Shaping a minibinder against an ABM domain protein

A tryptophan, with its broad indole ring, is the most distinctive residue of this site on an ABM domain-containing protein from Pleosporales fungi. It lies in a helical surface that mixes nonpolar and charged side chains. All structures and effects here come from prediction, and nothing has been measured.

The target sequence: MADSAEHVTLWCILVPCLGKEDNLREALLDLAKTVKEVESECLEYQVIESNRTPDGMPKTSFYLLERWTNESALEKHSKRDWLAIHHNLLSTEQLLVGEESIQPVKIIGGFGARSIVEAANSSN

The starting binder, 90 residues long: MVSEALKKKIEGLARKAIDEEDPEAAEALRREIAKADKEELEFILEVLHEEARKFIAKNKAGKMSPADKRQFNVAYKLIKRTFKRIRAAK

Backbone model:
Amino acid sequence: MADSAEHVTLWCILVPCLGKEDNLREALLDLAKTVKEVESECLEYQVIESNRTPDGMPKTSFYLLERWTNESALEKHSKRDWLAIHHNLLSTEQLLVGEESIQPVKIIGGFGARSIVEAANSSN
Amino acid sequence: MVSEALKKKIEGLARKAIDEEDPEAAEALRREIAKADKEELEFILEVLHEEARKFIAKNKAGKMSPADKRQFNVAYKLIKRTFKRIRAAK
């Protein structure tokens, strides 16, 4: 189970319409829970929230980091009813400014999470 | 295995809860979701997805009415509840 070049990693950007931030947050978290439970070929699905622009102005944006075992897994995901229903909700409730941005990316290094045990064992 | 009697009951409750916005049918369907086994939950989910597909088609055609939006939201909440049960049943 090595992290191989075959994994498909996506970086997605979703900008909520003003006043729709909570609704979009809930919808994204609901989808993530469903993906976790029923799409075993999804290796990672992170919902990330930012509340400021780089210039410091209030603005909420959401980001997804998705990692899939291969292109076939992502293709199956793209055709699932619950994804179509999710996208329909985003549309009918007018949750997004514009469209979701989806960008293939690669994780080229670094580390994930340091455990609390590892952090506590370190000299301060 | 899902019995034919239960299939007919679920299909009827879904239609009434969603298309007619019948709150008693919605409550009855929620009770069925709460007690269903895995195979029954998968059948309920398929029925609800079928109902939801028509609203997706209407939205794509630009023909969603305010009633359609309310009815889609009923379907969406029932679908979400059904997934929650499927997650708990694993």

The binder faces the site with its third and fourth helices. Each design edits the baseline, the best binder so far, which is initially the starting sequence. Edited positions always belong to the binder, and edits made together share one outcome.

Putting leucine in place of His49, glycine in place of Asn59 and leucine in place of Phe83 yields a looser predicted binder. Position 49, on the third helix, keeps the target's Asp81 but loses Ile85. Glycine gives up hydrogen bonds to the target's Asn88 and Ser91, and Leu83, on the fourth helix, retains Trp82 but not Thr34.

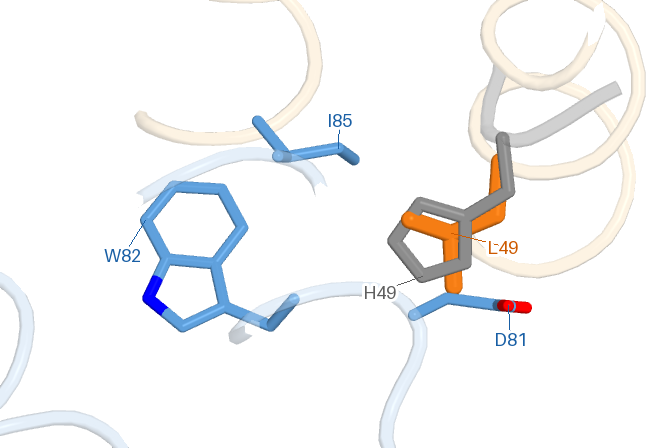
Leucine in place of His49 beside the target's Asp81, Trp82 and Ile85, with the old side chain gray, the new orange and the target blue. The close-ups each come from a single predicted structure, whose polar contacts are dashed; only those that persist from model to model count as bonds in the text.

Under leucine in place of Phe72, valine in place of Ile79 and glutamine in place of Arg87, all on the fourth helix, predicted affinity goes down sharply. No reliable complex emerges. The baseline's Phe72 rests on the target's Ile85, Asn88 and Leu89, a patch that leucine may be too small to cover.

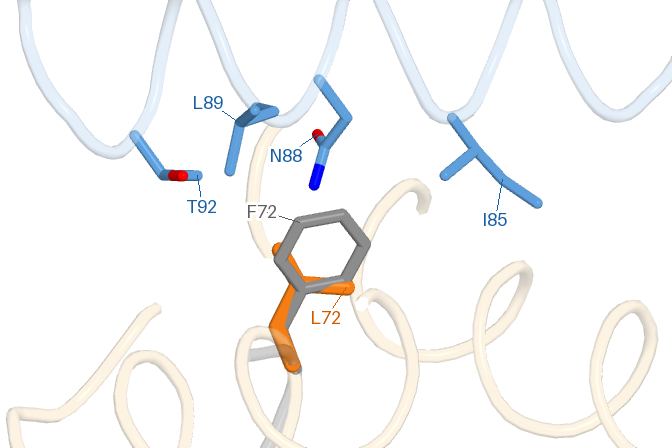
Leucine in place of Phe72, overlaid on the baseline pose, with the target's Ile85, Asn88, Leu89 and Thr92.

Binding-wise, the design with phenylalanine in place of His49 and leucine in place of both Met64 and Asn73 is predicted to be improved. Phe49 keeps the target's Asp81 and Ile85, offering the latter a less polar ring. Leu64, in a loop, settles against the target's Thr92, which methionine only grazed, while Leu73 surrenders a hydrogen bond to Glu93. Better nonpolar packing plausibly outweighs that loss, and all three edits enter the baseline.

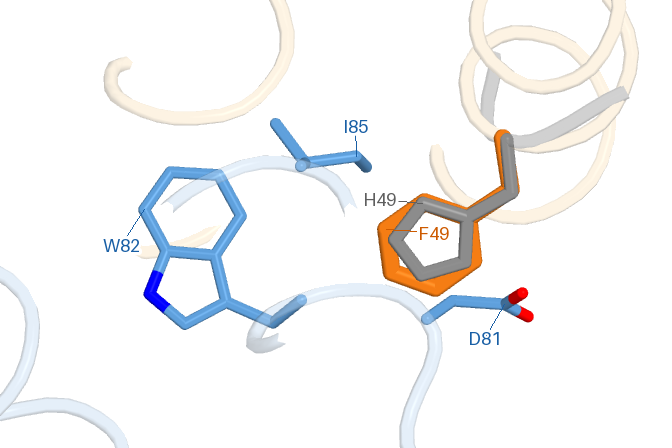
Phenylalanine in place of His49, with the target's Asp81, Trp82 and Ile85.

With tryptophan in place of Ala52, threonine in place of Phe72 and aspartate in place of Ile86, predicted binding strength shrinks greatly. The model cannot place the binder with confidence. Ala52 sits against the target's Ile85, probably leaving little room for an indole, and threonine removes the ring at 72.

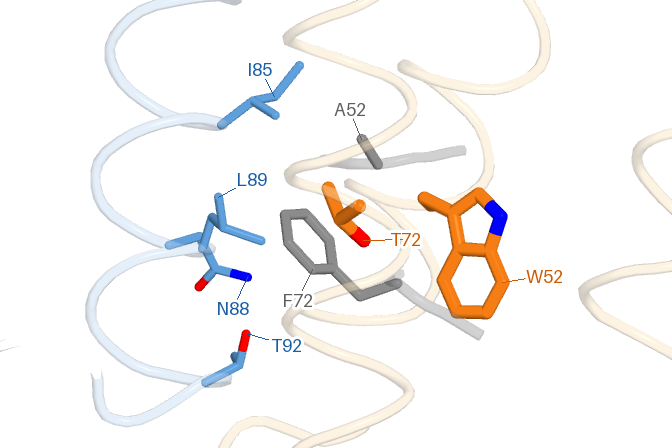
Threonine in place of Phe72 and tryptophan in place of Ala52, overlaid on the baseline pose, with the target's Ile85, Asn88, Leu89 and Thr92.

Introducing proline in place of Arg53, isoleucine in place of Lys69 and tyrosine in place of Phe83 yields a far looser predicted binder, with no dependable pose. Proline removes a salt bridge to the target's Asp81 and may distort the third helix. Tyrosine's extra hydroxyl cannot be judged separately.

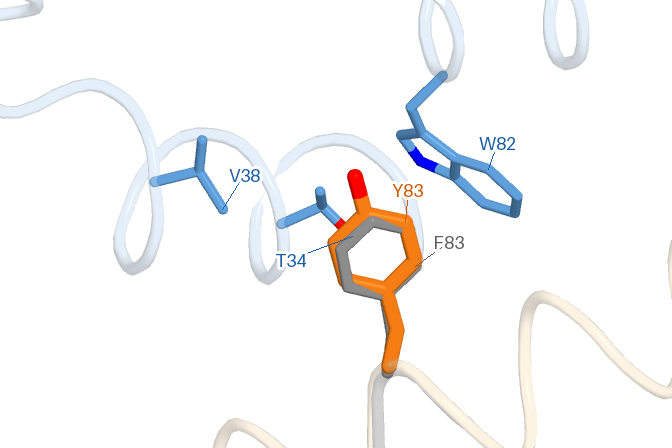
Tyrosine in place of Phe83, overlaid on the baseline pose, with the target's Thr34, Val38 and Trp82.

Under aspartate in place of Arg53, glycine in place of Asn59 and leucine in place of Phe83, predicted affinity goes down steeply. The bridge to the target's Asp81 and the hydrogen bonds to Asn88 and Ser91 disappear, and Leu83 only brushes Thr34 and Trp82. Packing shifts elsewhere too, perhaps because aspartate is repelled by the acid that arginine attracted.

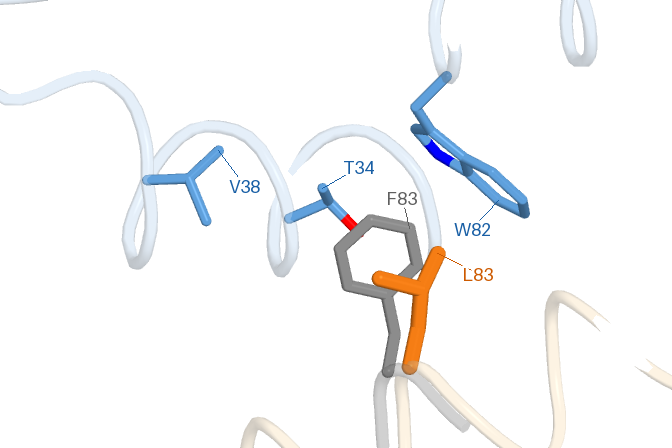
Leucine in place of Phe83, with the target's Thr34, Val38 and Trp82.

Binding-wise, the design with lysine in place of Phe49, serine in place of Asn59 and tyrosine in place of Ile86 is predicted to be badly impaired. Its placement is uncertain. Lysine might seem a partner for the target's Asp81, but it probably replaces the ring against Ile85 poorly, and serine has less reach than asparagine.

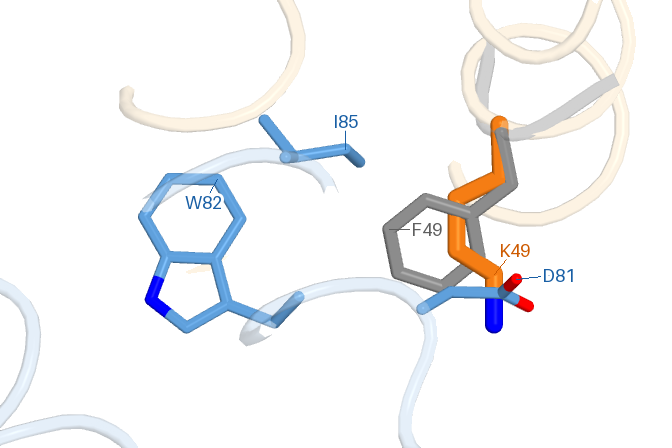
Lysine in place of Phe49, overlaid on the baseline pose, with the target's Asp81, Trp82 and Ile85.

With proline in place of Leu73, methionine in place of Tyr76 and glutamate in place of Arg87, predicted binding strength shrinks drastically, and no convincing complex forms. Proline may bend the fourth helix, methionine removes a ring lying on the target's Trp82, Ile85 and Leu89, and glutamate brings like charge toward Glu37.

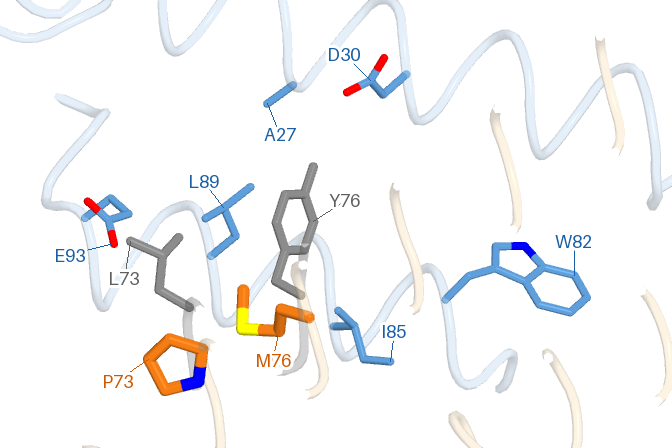
Methionine in place of Tyr76 and proline in place of Leu73, with the target's Trp82, Ile85, Leu89 and Glu93.

Placing glutamate in place of Arg53, methionine in place of Lys69 and arginine in place of Tyr76 yields a much looser predicted binder. Without a trustworthy pose, we can only infer that charge is misplaced: an acid beside the target's Asp81, and a cation against its nonpolar Ile85 and Leu89.

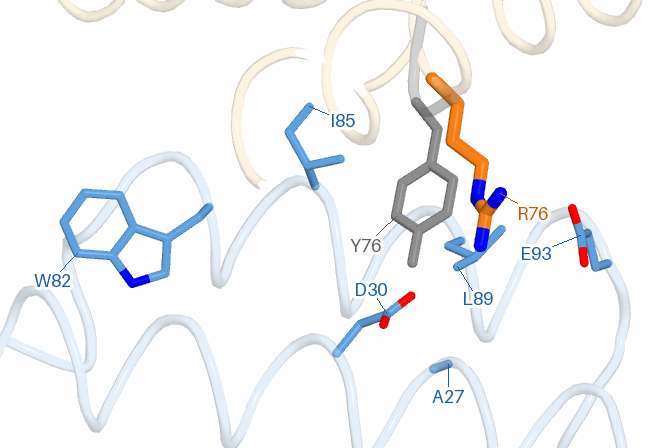
Arginine in place of Tyr76, with the target's Asp30, Trp82, Ile85 and Leu89.

Under proline in place of Lys38, valine in place of Ile79 and leucine in place of Ala89, predicted affinity goes up. Binder positions 38 and 89 make no lasting target contact before or after, and position 79 exchanges packing on the target's Trp82 for a glancing touch on Ile85. These contacts do not explain the gain. All three edits join the baseline.

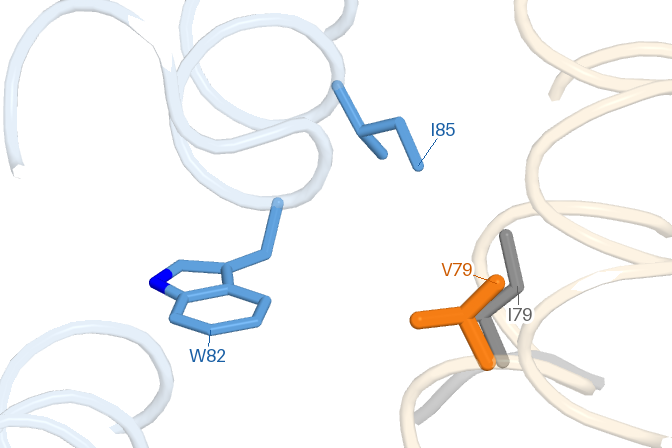
Valine in place of Ile79, with the target's Trp82 and Ile85.

Binding-wise, the design with aspartate in place of Arg53, valine in place of Phe72 and glutamine in place of Arg87 is predicted to be severely impaired. No pose is credible. Both arginines lie near target acids, Asp81 and Glu37, and valine, though nonpolar, is probably too short to span Ile85 through Leu89.

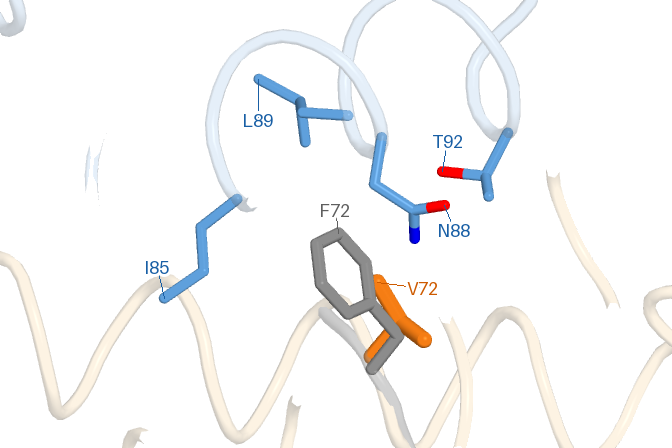
Valine in place of Phe72, overlaid on the baseline pose, with the target's Ile85, Asn88, Leu89 and Thr92.

With threonine in place of Phe55, serine in place of Asn59 and tyrosine in place of Arg87, predicted binding strength shrinks. Position 55 loses its faint touch on the target's Asn88, and serine bonds to Asn88 but misses Ser91. Tyr87 preserves packing on the target's Lys33 and Glu37 and adds a hydrogen bond to Thr34, while the binder's Lys90 stops packing on Glu37. A new bond need not mean a net gain.

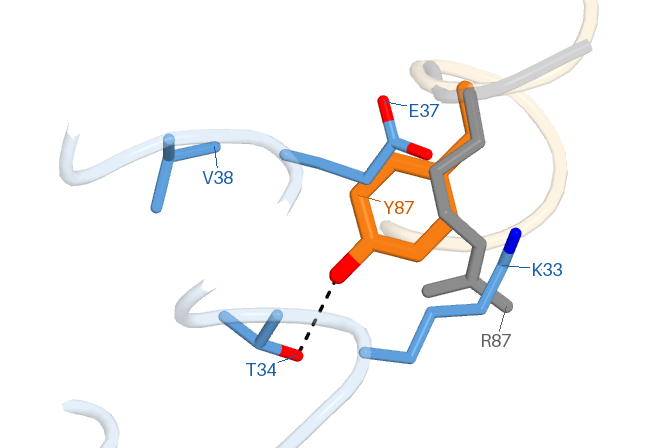
Tyrosine in place of Arg87, with the target's Lys33, Thr34, Glu37 and Val38.

Using phenylalanine in place of Leu6, methionine in place of Leu64 and glutamate in place of Pro66 yields a binder predicted to be about equivalent to the baseline, which is retained. Positions 6 and 66 have no stable target contact, and methionine packs on the target's Thr92 as leucine does, suggesting that either serves.

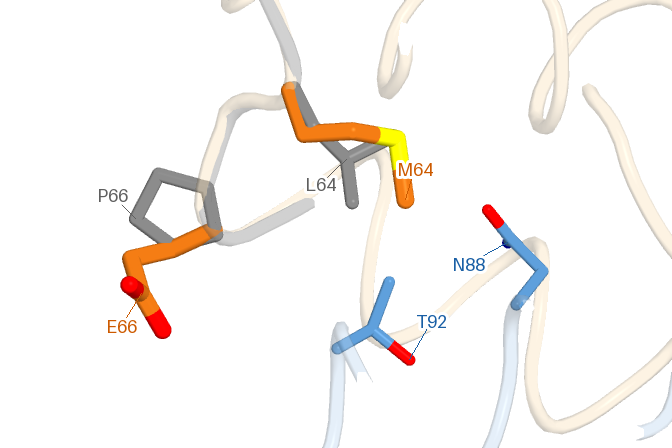
Methionine in place of Leu64 and glutamate in place of Pro66, with the target's Asn88 and Thr92.

Under lysine in place of Phe49, serine in place of Phe72 and glutamine in place of Phe83, predicted affinity goes down heavily, leaving no reliable pose. In this baseline the rings together cover the target's Val38, Trp82, Ile85 and Leu89, a nonpolar surface that polar replacements likely suit poorly.

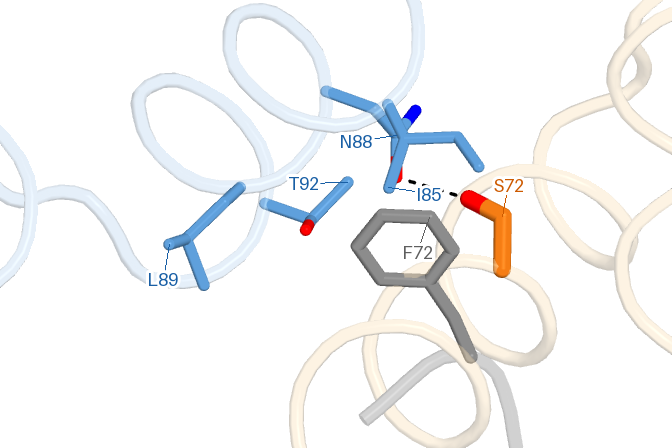
Serine in place of Phe72, with the target's Ile85, Asn88, Leu89 and Thr92.

Binding-wise, the design with aspartate in place of Arg53, isoleucine in place of Val79 and leucine in place of Phe83 is predicted to be greatly impaired. Ile79 packs on the target's Ile85, but Leu83 keeps Thr34 while losing Val38 and Trp82. Salt bridges from position 53 to the target's Asp81 and from Lys90 to Glu37 vanish, and new hydrogen bonds to Thr34 and the Glu37 backbone apparently fail to compensate.

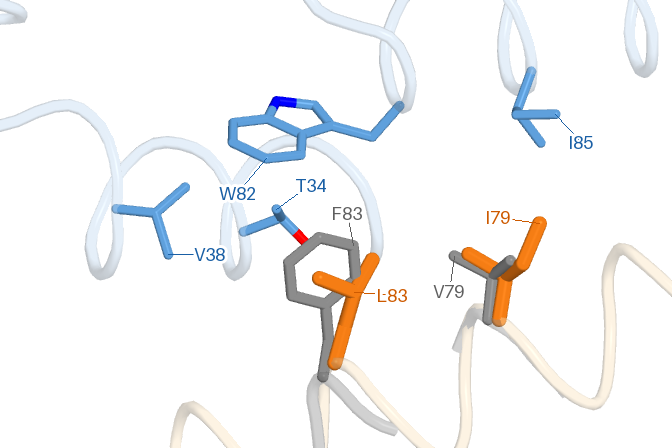
Leucine in place of Phe83 and isoleucine in place of Val79, with the target's Thr34, Val38, Trp82 and Ile85.

With tyrosine in place of Phe49, leucine in place of Phe55 and histidine in place of Arg87, predicted binding strength shrinks. Tyr49 holds the target's Asp81 and Ile85 but loses Trp82, and Leu55 no longer grazes Asn88. His87 hydrogen-bonds to the target's Glu37 but leaves Lys33, so reduced packing may be the cost.

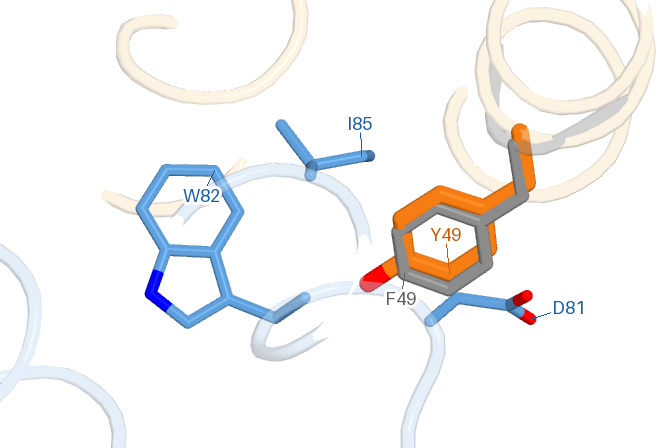
Tyrosine in place of Phe49, with the target's Asp81, Trp82 and Ile85.

Putting leucine in place of Ala52, glutamate in place of Lys80 and arginine in place of Lys90 yields a far looser predicted binder, with no confident placement. Lys80 bridges to the target's Glu26 and Asp30, which would presumably repel glutamate. Leucine may also crowd the target's Ile85, whereas arginine preserves the charge facing Glu37.

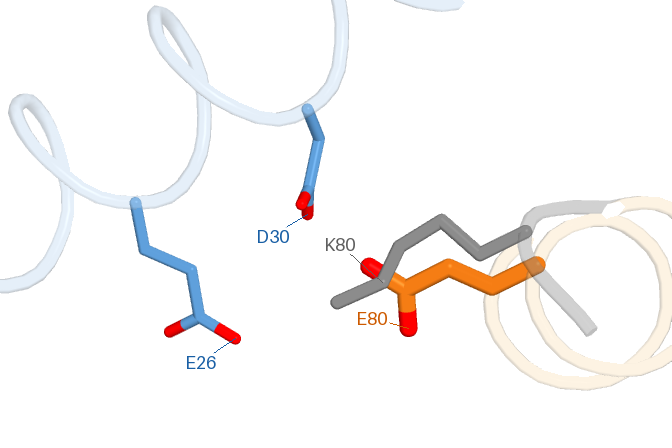
Glutamate in place of Lys80, with the target's Glu26 and Asp30.

The best design overall carries Pro38, Phe49, Leu64, Leu73, Val79 and Leu89. Its interface is modelled confidently, and it is predicted to bind far better than the start.

Its sequence: MVSEALKKKIEGLARKAIDEEDPEAAEALRREIAKADPEELEFILEVLFEEARKFIAKNKAGKLSPADKRQFLVAYKLVKRTFKRIRALK

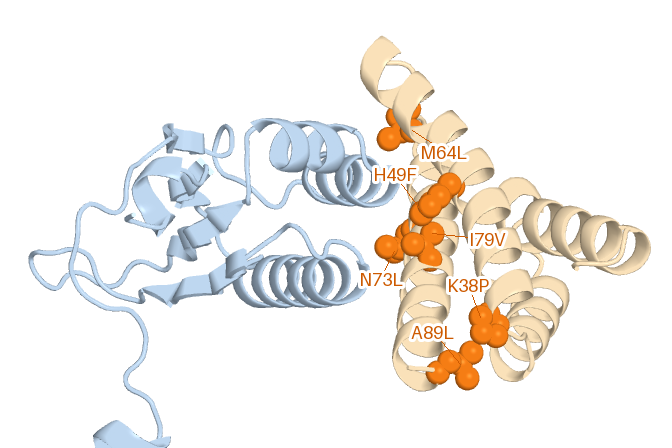
The final complex, with the target pale blue, the binder pale orange and side chains that differ from the start as orange spheres.

The predictions favor aromatic cover for the target's nonpolar center, though no edit is tested alone. The binder's Phe49 and Phe83 meet the target's Trp82, while Phe49, Phe72 and Tyr76 surround its Ile85, supported by Ile56 and a small Ala52. At the edge, Asn59 reaches the target's Asn88 and Ser91, and leucine or methionine at 64 covers Thr92.

Around that center the predictions favor positive charge: Arg53 for the target's Asp81, Lys80 for Glu26 and Asp30, and Arg87 and Lys90 near Glu37. They argue against acids at 53, 80 and 87, smaller or polar replacements for the central rings, bulk at 52, a shorter side chain at 59, and proline within the contacting stretches of helix.